Researcher: A proline on a surface loop marks this site on the target, an N-acetyltransferase domain-containing protein.

The target sequence is: MEIDRHIPFDLVRPTTRLHAAWLDARREWGPGFHEDGFGLQPTDDVESPAGFAALVERLSDDPEPTDAASSPGIRCRYRWIVEDDRVLGGIMLRYGVGEMLDRSGNIGYGIRPSARGRGVATWALGEMVDEARAIGLERVLVVCERDNLASARTIEASGGVLEPGAEETGGVRRYWIDTTR

The starting minibinder, 94 residues long, is: GRSRAELRRALQRRLAELHALFMENDGVVPKSALQEALAEQRREAADDGDDEEELEVIESMQERVEEMEDVVGYGDREVQKMLYAVRDRIDELR

Predicted starting complex, target first:
């Protein structure tokens, strides 16, 4: 029996209410590409209220799938990791059928620099694995760069098992997490 | 020559074209398809004749692609780094 634990984090759906908090988090990463889990495209306008509203709309969940593993094309669910009114990072779940899913994996995430080292990523990953199970995925693929040891440790702590023979595939590690516990 | 706003719009167009290339192919393309798209962008930019900066951005992307693997995905770190380098230039021009 686990000791009762108070978790100060929450996963929320993308929302325009958090625009300022989201910009604050994004600013901490700075310019350039970052694995932040927000599902950004380089063409997004995140600064204006209209552009941010369009982003939030694009990140809205599709209707619940009948069979997530066999859904045609790739679909995504996005969650923002929050503590009080601060955005700490993002996490996303890709599902369906497509080469990009096989290459990039089911789950991507990122934690803002100031929130690292607090167990946020491990907690968020566990929550998203539960969401994956809820839509019928029996396992999820999580891919990280070979030299990203922090991500590798997070994934392994969450039950990730390195894919046999995948060590020979480019500069990434491929982990499978069993969602059925 | 070209105004900052015109250059910014041209670079946004080039970025959108590369995004569409990936999305039309389920997020994964042969390196050669990306090379062909960039070569076409370069030809179009040269025909416009007005702005060496657009050509320099396209050529920088071509250099990055040369170092990529034979099959590339939209989510690959090196693809994303390339696209965000263009995004950063777009932001500098506002």
């Amino acid at each position: 029996m686990e000791i009762d634990r108070h978790i100060p984090f929450d996963l929320v759906r993308p929302t325009t209410r958090l625009h300022a908090a989201w910009l604050d988090a994004r600013r901490e990463w700075g310019p350039g590409f970052h694995e932040d889990g927000f599902g950004l495209q380089p063409t997004d306008d995140v600064e204006s209220p209209a552009g941010f509203a369009a982003l939030v709309e694009r990140l809205s969940d599709d209707p619940e799938p009948t069979d997530a593993a066999s859904s045609p094309g790739i679909r995504c669910r996005y969650r923002w990791i929050v503590e009080d009114d601060r955005v700490l990072g993002g996490i996303m779940l890709r599902y369906g059928v497509g080469e990009m899913l096989d290459r990039s994996g089911n789950i991507g995430y990122g934690i803002r620099p100031s929130a690292r080292g607090r167990g946020v990523a491990t907690w968020a990953l566990g929550e998203m694995v539960d969401e994956a199970r809820a839509i019928g995925l029996e396992r999820v693929l999580v891919v990280c760069e070979r030299d990203n040891l922090a991500s590798a440790r997070t994934i392994e702590a969450s039950g990730g098992v390195l894919e046999p023979g995948a060590e020979e595939t480019g500069g990434v590690r491929r982990y499978w997490i069993d969602t059925t516990r | 020559g070209r105004s900052r706003a015109e250059l910014r719009r041209a670079l946004q167009r080039r970025l959108a074209e590369l995004h569409a290339l990936f999305m039309e192919n389920d997020g994964v393309v042969p390196k050669s398809a990306l090379q062909e798209a960039l070569a076409e962008q370069r030809r179009e930019a040269a025909d416009d004749g007005d702005d060496e900066e657009e050509l320099e951005v396209i050529e920088s992307m071509q250099e990055r692609v040369e170092e990529m693997e034979d099959v590339v995905g939209y989510g690959d770190r090196e693809v994303q780094k390339m696209l965000y380098a263009v995004r950063d230039r777009i932001d500098e021009l506002r």

How do they meet?

Modeller: Every structure and effect here is a computed prediction, with no binding measurements behind it. That proline, target P42, lies against binder L15 in helix 1 and L83, Y84 and R87 in helix 4. Helix 4 also covers target G32 and F33. At a second patch, binder V28 rests against target E99 and M100, while binder V71 makes a backbone hydrogen bond to target R103. Each variant is built on and compared with the baseline, the best design so far.

Researcher: What would you expect R87L to do to binding strength, if anything?

Modeller: Probably weaken it greatly. Leucine still touches target P42, but loses the arginine's hydrogen bonds to the backbone of P42 and D44. This suggests that the loop's exposed backbone needs a polar partner.

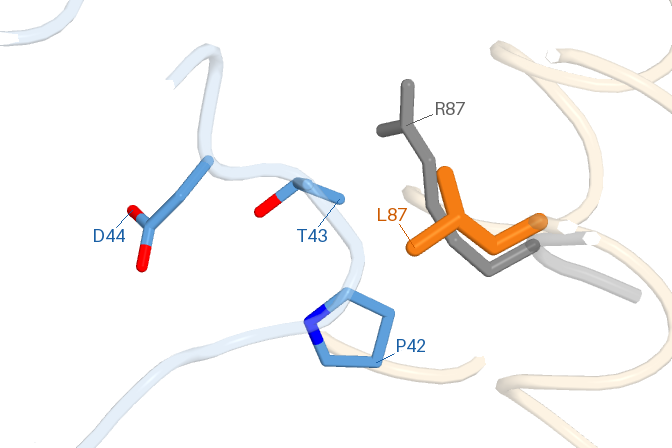
R87L beside target P42, T43 and D44, with the old side chain gray, the new one orange and target residues blue. Only one of the repeated predictions is pictured each time, with dashes for its possible hydrogen bonds; the text counts only contacts that most of the models share.

Researcher: Will D26Y let the binder engage the target more strongly?

Modeller: No, far less strongly, by the prediction. This loop aspartate only grazes target M100, yet with tyrosine the binder has no reliable placement. So faint a contact doesn't explain the loss.

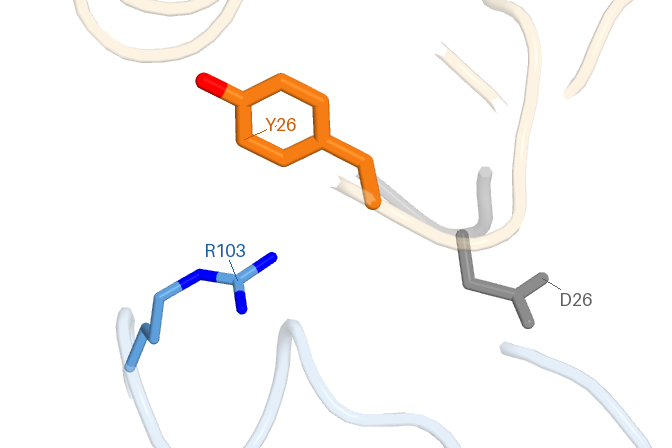
D26Y, shown with target R103.

Researcher: Would D76W with R87H bind any differently from the baseline?

Modeller: Yes, predicted binding is far weaker. In the baseline, the binder's loop residue D76 forms a salt bridge with target R103, and R87 bonds to the target backbone. Tryptophan lacks the charge and histidine the reach, so either could contribute, but the new arrangement is too uncertain to read.

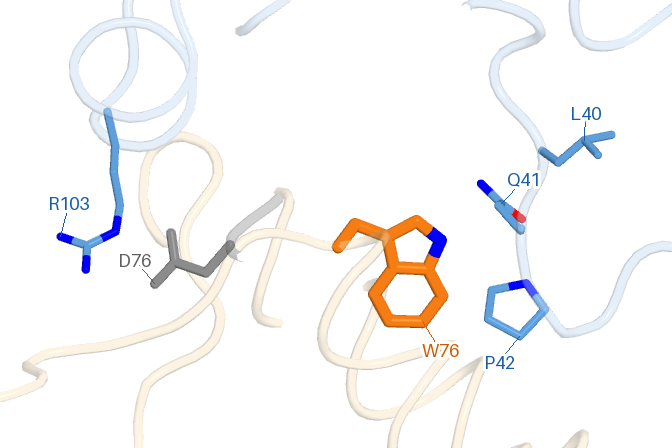
D76W with target L40, Q41, P42 and R103, the variant overlaid on the earlier design's pose.

Researcher: What do you expect from R14H with G75L?

Modeller: Probably stronger binding, and this variant becomes the baseline. Glycine 75, in a binder loop, only brushes target S104, whereas leucine nestles against R94, M100 and S104. Binder position 14, in helix 1, makes no lasting contact either way. Surface buried by the leucine is the likely explanation, though the pair doesn't isolate it.

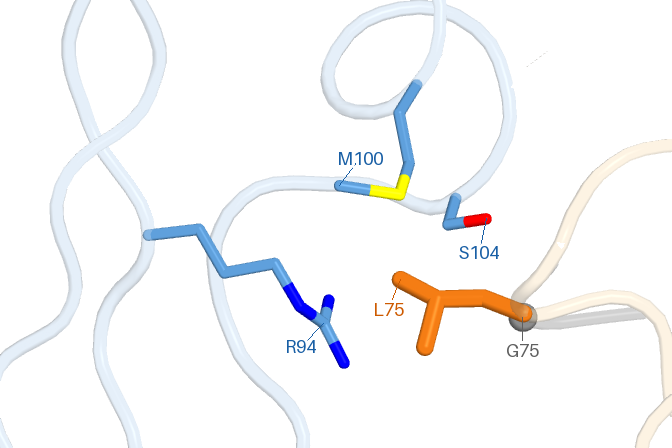
G75L with target R94, M100 and S104.

Researcher: Will D76T make the binder hold on more strongly?

Modeller: No, less strongly in the model. Neutral threonine loses the salt bridge to target R103 and finds no stable contact in its place, so the charge pairing appears to matter.

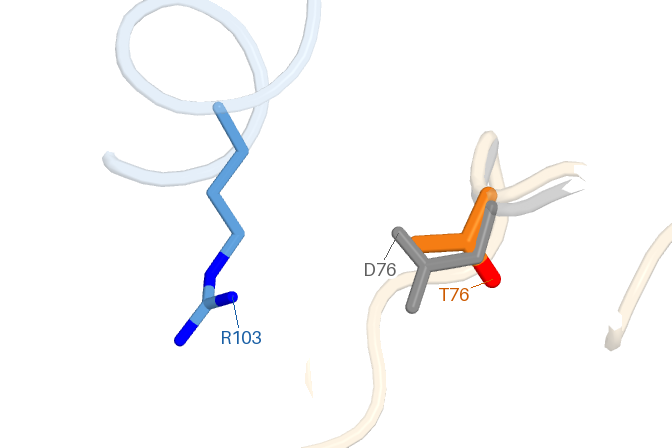
D76T with target R103.

Researcher: Would E40R with R87Q change binding?

Modeller: Yes, it is predicted to weaken. Binder position 40, in helix 2, has no consistent target contact before or after. Glutamine 87 stays against target P42 but drops the backbone bonds to P42 and D44, and binder L15 loses its P42 contact too. Being polar may not suffice without arginine's length and charge.

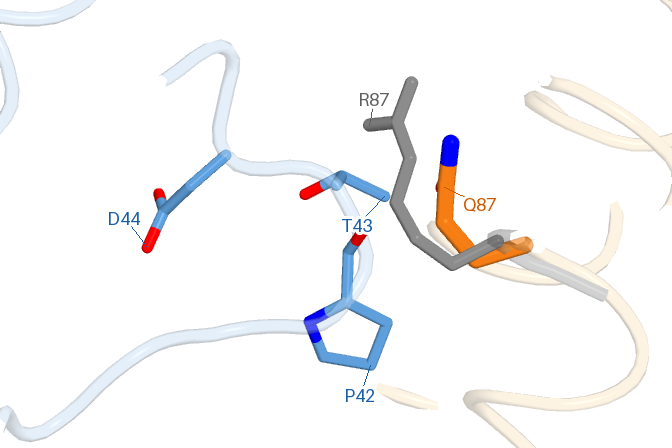
R87Q with target P42, T43 and D44.

Researcher: What should D26E with V28L do to binding?

Modeller: Probably weaken it sharply. In this baseline, binder D26 hydrogen-bonds to the backbone of target E99, and V28, in strand 1, lies against target E99 and M100. Both mutations keep the chemistry but add length, which may spoil a close fit. The variant can't be placed with confidence, so that remains a guess.

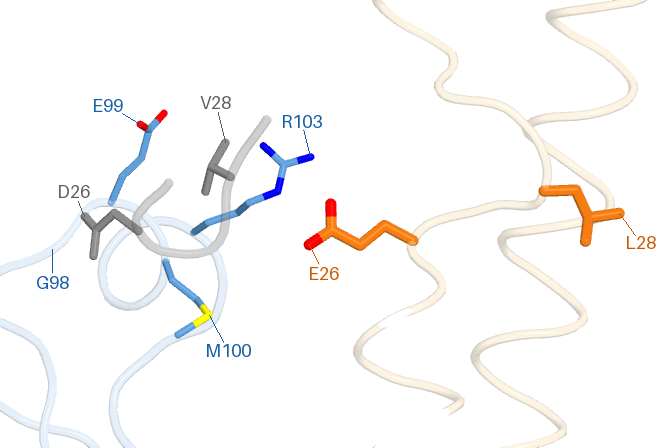
D26E and V28L with target G98, E99, M100 and R103, the variant overlaid on the earlier design's pose.

Researcher: Will D76E with D88T engage the target more strongly?

Modeller: No, much less strongly, as modelled. Binder D76 pairs with target R103, while D88, in helix 4, touches target P31 and hydrogen-bonds to the G32 backbone. A longer acid at 76 or a neutral, branched residue at 88 could upset these interactions, but no dependable pose emerges to show which.

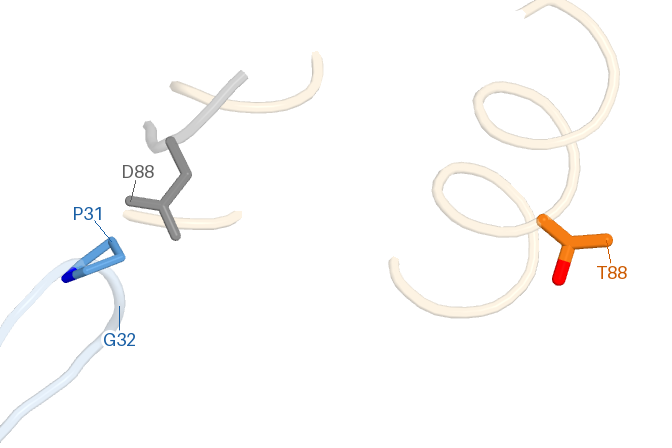
D88T with target P31 and G32, the variant overlaid on the earlier design's pose.

Researcher: Would D26S with V28A bind any differently?

Modeller: Yes, far more weakly, according to the prediction. The binder's placement is again unresolved. Smaller side chains may give up the bond to target E99 and the nonpolar contact with M100. Both enlarging and shrinking this pair fare badly, which suggests a narrow tolerance for shape.

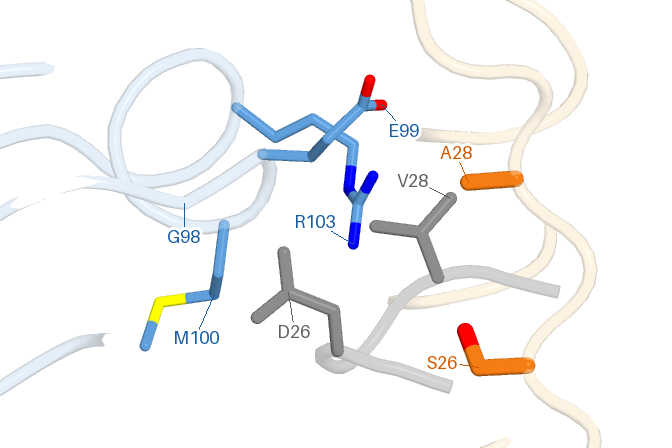
V28A and D26S with target G98, E99, M100 and R103.

Researcher: What effect would you expect from A16G with Y84W?

Modeller: Probably stronger binding, so both mutations join the baseline. Binder position 16, in helix 1, only skims target T43 either way. Tyrosine 84 contacts target G32, F33 and P42 and hydrogen-bonds to the L40 backbone. Tryptophan gives up that bond but keeps the other contacts and spreads over L40 and Q41. Its broader ring plausibly accounts for the gain, though A16G may contribute.

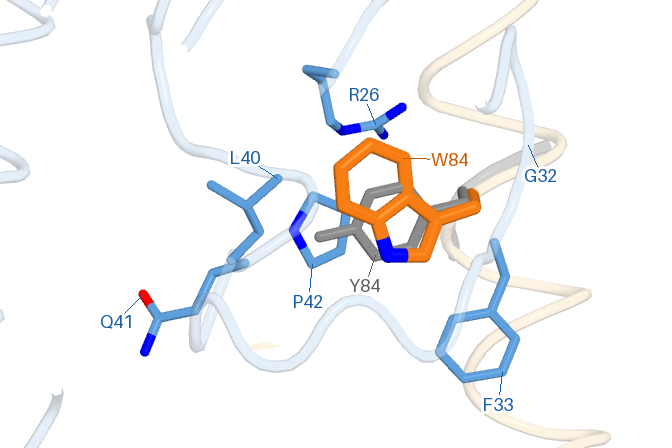
Y84W with target R26, G32, F33, L40, Q41 and P42.

Researcher: Will W84L with D88T strengthen the interaction?

Modeller: No, it is computed to be far weaker. Leucine 84 retains only target G32, and threonine 88 trades the G32 backbone bond for a glancing touch on P31. The binder shifts: its H19 gains target P42, but L83 and R87 no longer rest against that proline, and L15 leaves target T43. Either mutation could be unseating helix 4.

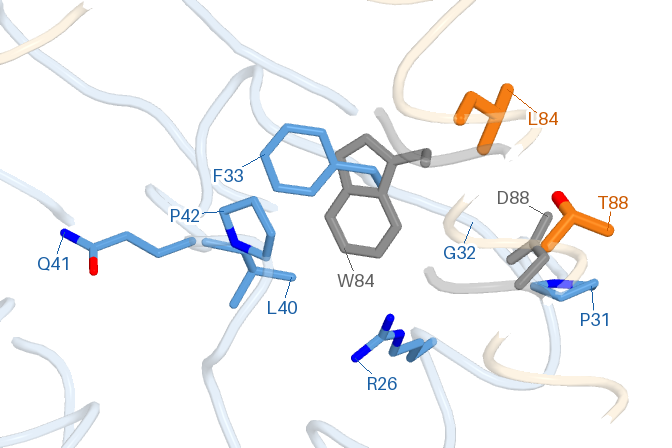
W84L and D88T with target residues including P31, G32, F33 and P42.

Researcher: Would E66A with M68F bind differently from the baseline?

Modeller: No, predicted binding is essentially the same. Binder positions 66, in helix 3, and 68, in a loop, make no sustained target contact before or after, which probably explains it. Neither mutation is kept.

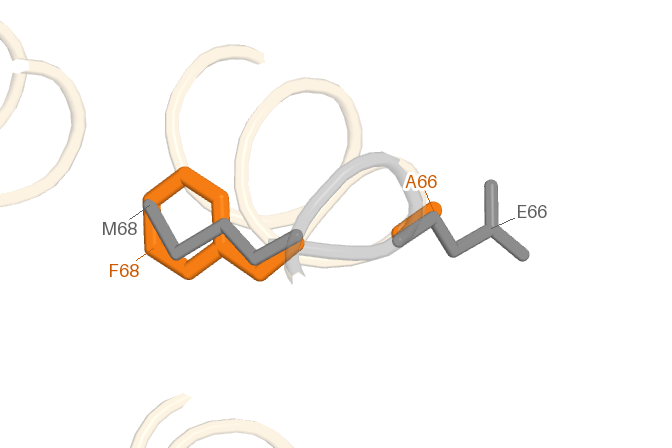
E66A and M68F, with no target residue near enough to draw.

Researcher: What would L75M with Q80L do to binding?

Modeller: Probably weaken it. Methionine 75 keeps target M100 and S104 but loses R94. Binder position 80, in helix 4, touches target F33 as either residue, while its neighbour K81 loses that ring. Either lost contact could underlie the decline.

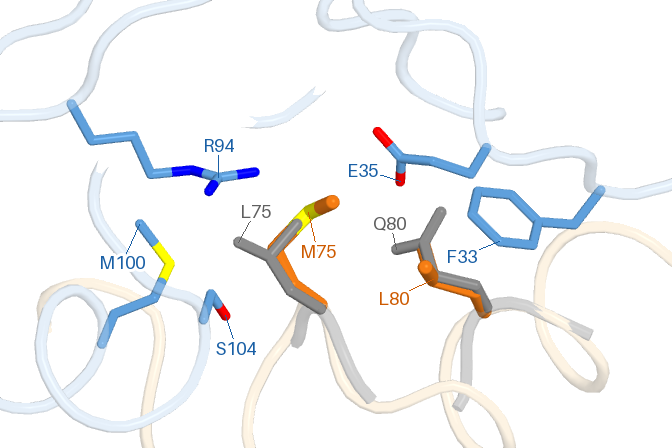
L75M and Q80L with target F33, E35, R94, M100 and S104.

Researcher: Will R87Q with D88E give a stronger hold?

Modeller: No, a far weaker one is predicted. Glutamate 88 keeps the bond to the target's G32 backbone, but glutamine 87 again touches P42 without bonding to it or D44, and binder K81 loses target F33. The drop exceeds that of the earlier R87Q variant, but the baseline also differs, so D88E's share is uncertain.

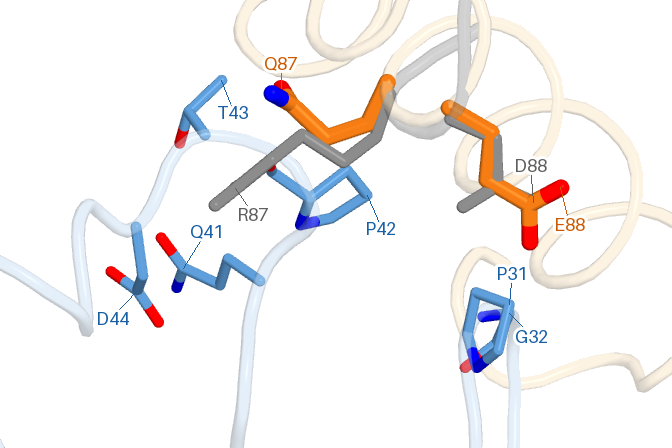
R87Q and D88E with target residues including G32, P42 and D44.

Researcher: Would H19N leave the binder binding any differently?

Modeller: Yes, more strongly in the model, and it enters the baseline. This helix 1 histidine both leans on target Q41 and hydrogen-bonds to it. Asparagine keeps the bond and settles against T43 instead. The smaller amide seems to fit this polar stretch better.

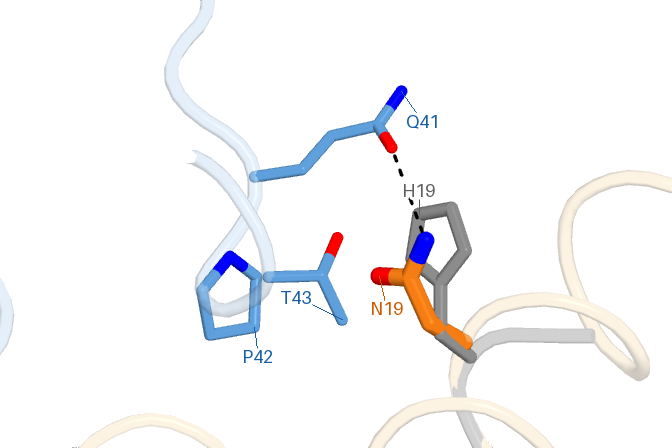
H19N with target Q41, P42 and T43.

Researcher: What do you expect from W84L alone?

Modeller: Probably much weaker binding. Leucine holds target G32 and F33 but loses L40, Q41 and P42. Binder N19 moves from target T43 onto Q41 and P42, and binder M23 gains Q41, while L15 and L75 lose target T43 and R94, respectively. Leucine is apparently too small to span both target loops.

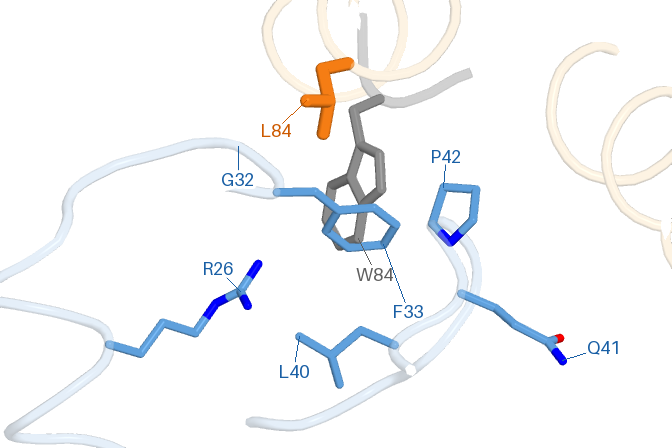
W84L with target R26, G32, F33, L40, Q41 and P42.

Researcher: Will L75K with R77Y engage the target more strongly?

Modeller: No, about as strongly, by the prediction, so the baseline stays. In helix 4, arginine 77 touches target E145. Tyrosine adds F33, E35, C144 and V172, with a hydrogen bond to E35, and binder K81 gains a salt bridge to E145. Lysine 75 keeps target M100 and S104 but brings a positive charge close to R94. That repulsion may cancel the gains.

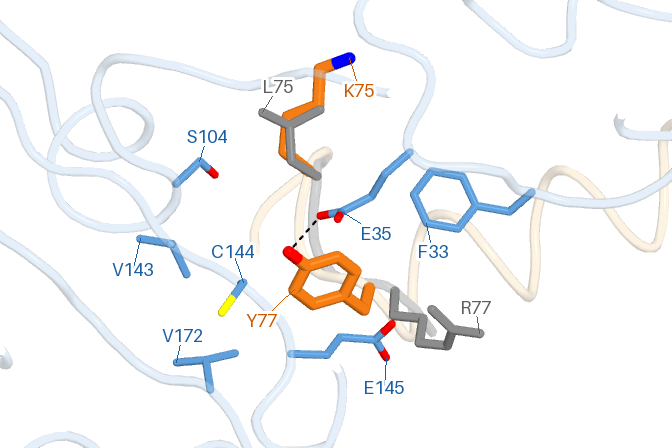
R77Y and L75K with target residues including F33, E35, S104, E145 and V172.

Researcher: Which design is best overall?

Modeller: The one carrying R14H, A16G, H19N, G75L and Y84W. It is predicted to bind far better than the starting design, with a confidently modelled interface.

Its sequence is: GRSRAELRRALQRHLGELNALFMENDGVVPKSALQEALAEQRREAADDGDDEEELEVIESMQERVEEMEDVVGYLDREVQKMLWAVRDRIDELR

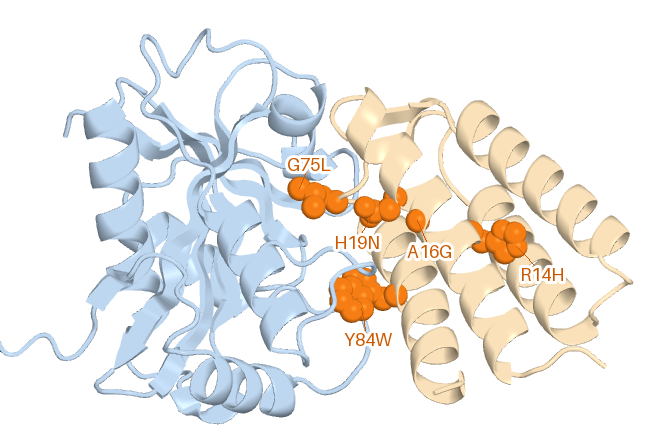
The whole final complex, with the target pale blue, the binder pale orange and side chains that differ from the start as orange spheres.

Researcher: What does this target want from a binder?

Modeller: The predictions favor a broad aromatic at binder position 84, with tryptophan bridging target F33 and P42. Around it they favor arginine at 87 for the target's P42 and D44 backbone, and asparagine at 19 for Q41 and T43. Aspartate at 88 bonds to target G32 and looks worth keeping, though it is never changed alone.

At the second patch, they favor aspartate at binder position 76 opposite target R103, and probably leucine at 75 against R94, M100 and S104. Binder D26 and V28 are best retained beside target E99 and M100, although the evidence for V28 comes only from paired mutations.

They argue against shrinking binder residue 84 to leucine, giving up the hydrogen bonds at 87, removing the charge at 76, or resizing 26 and 28 together. More tentatively, avoid a positive charge beside target R94.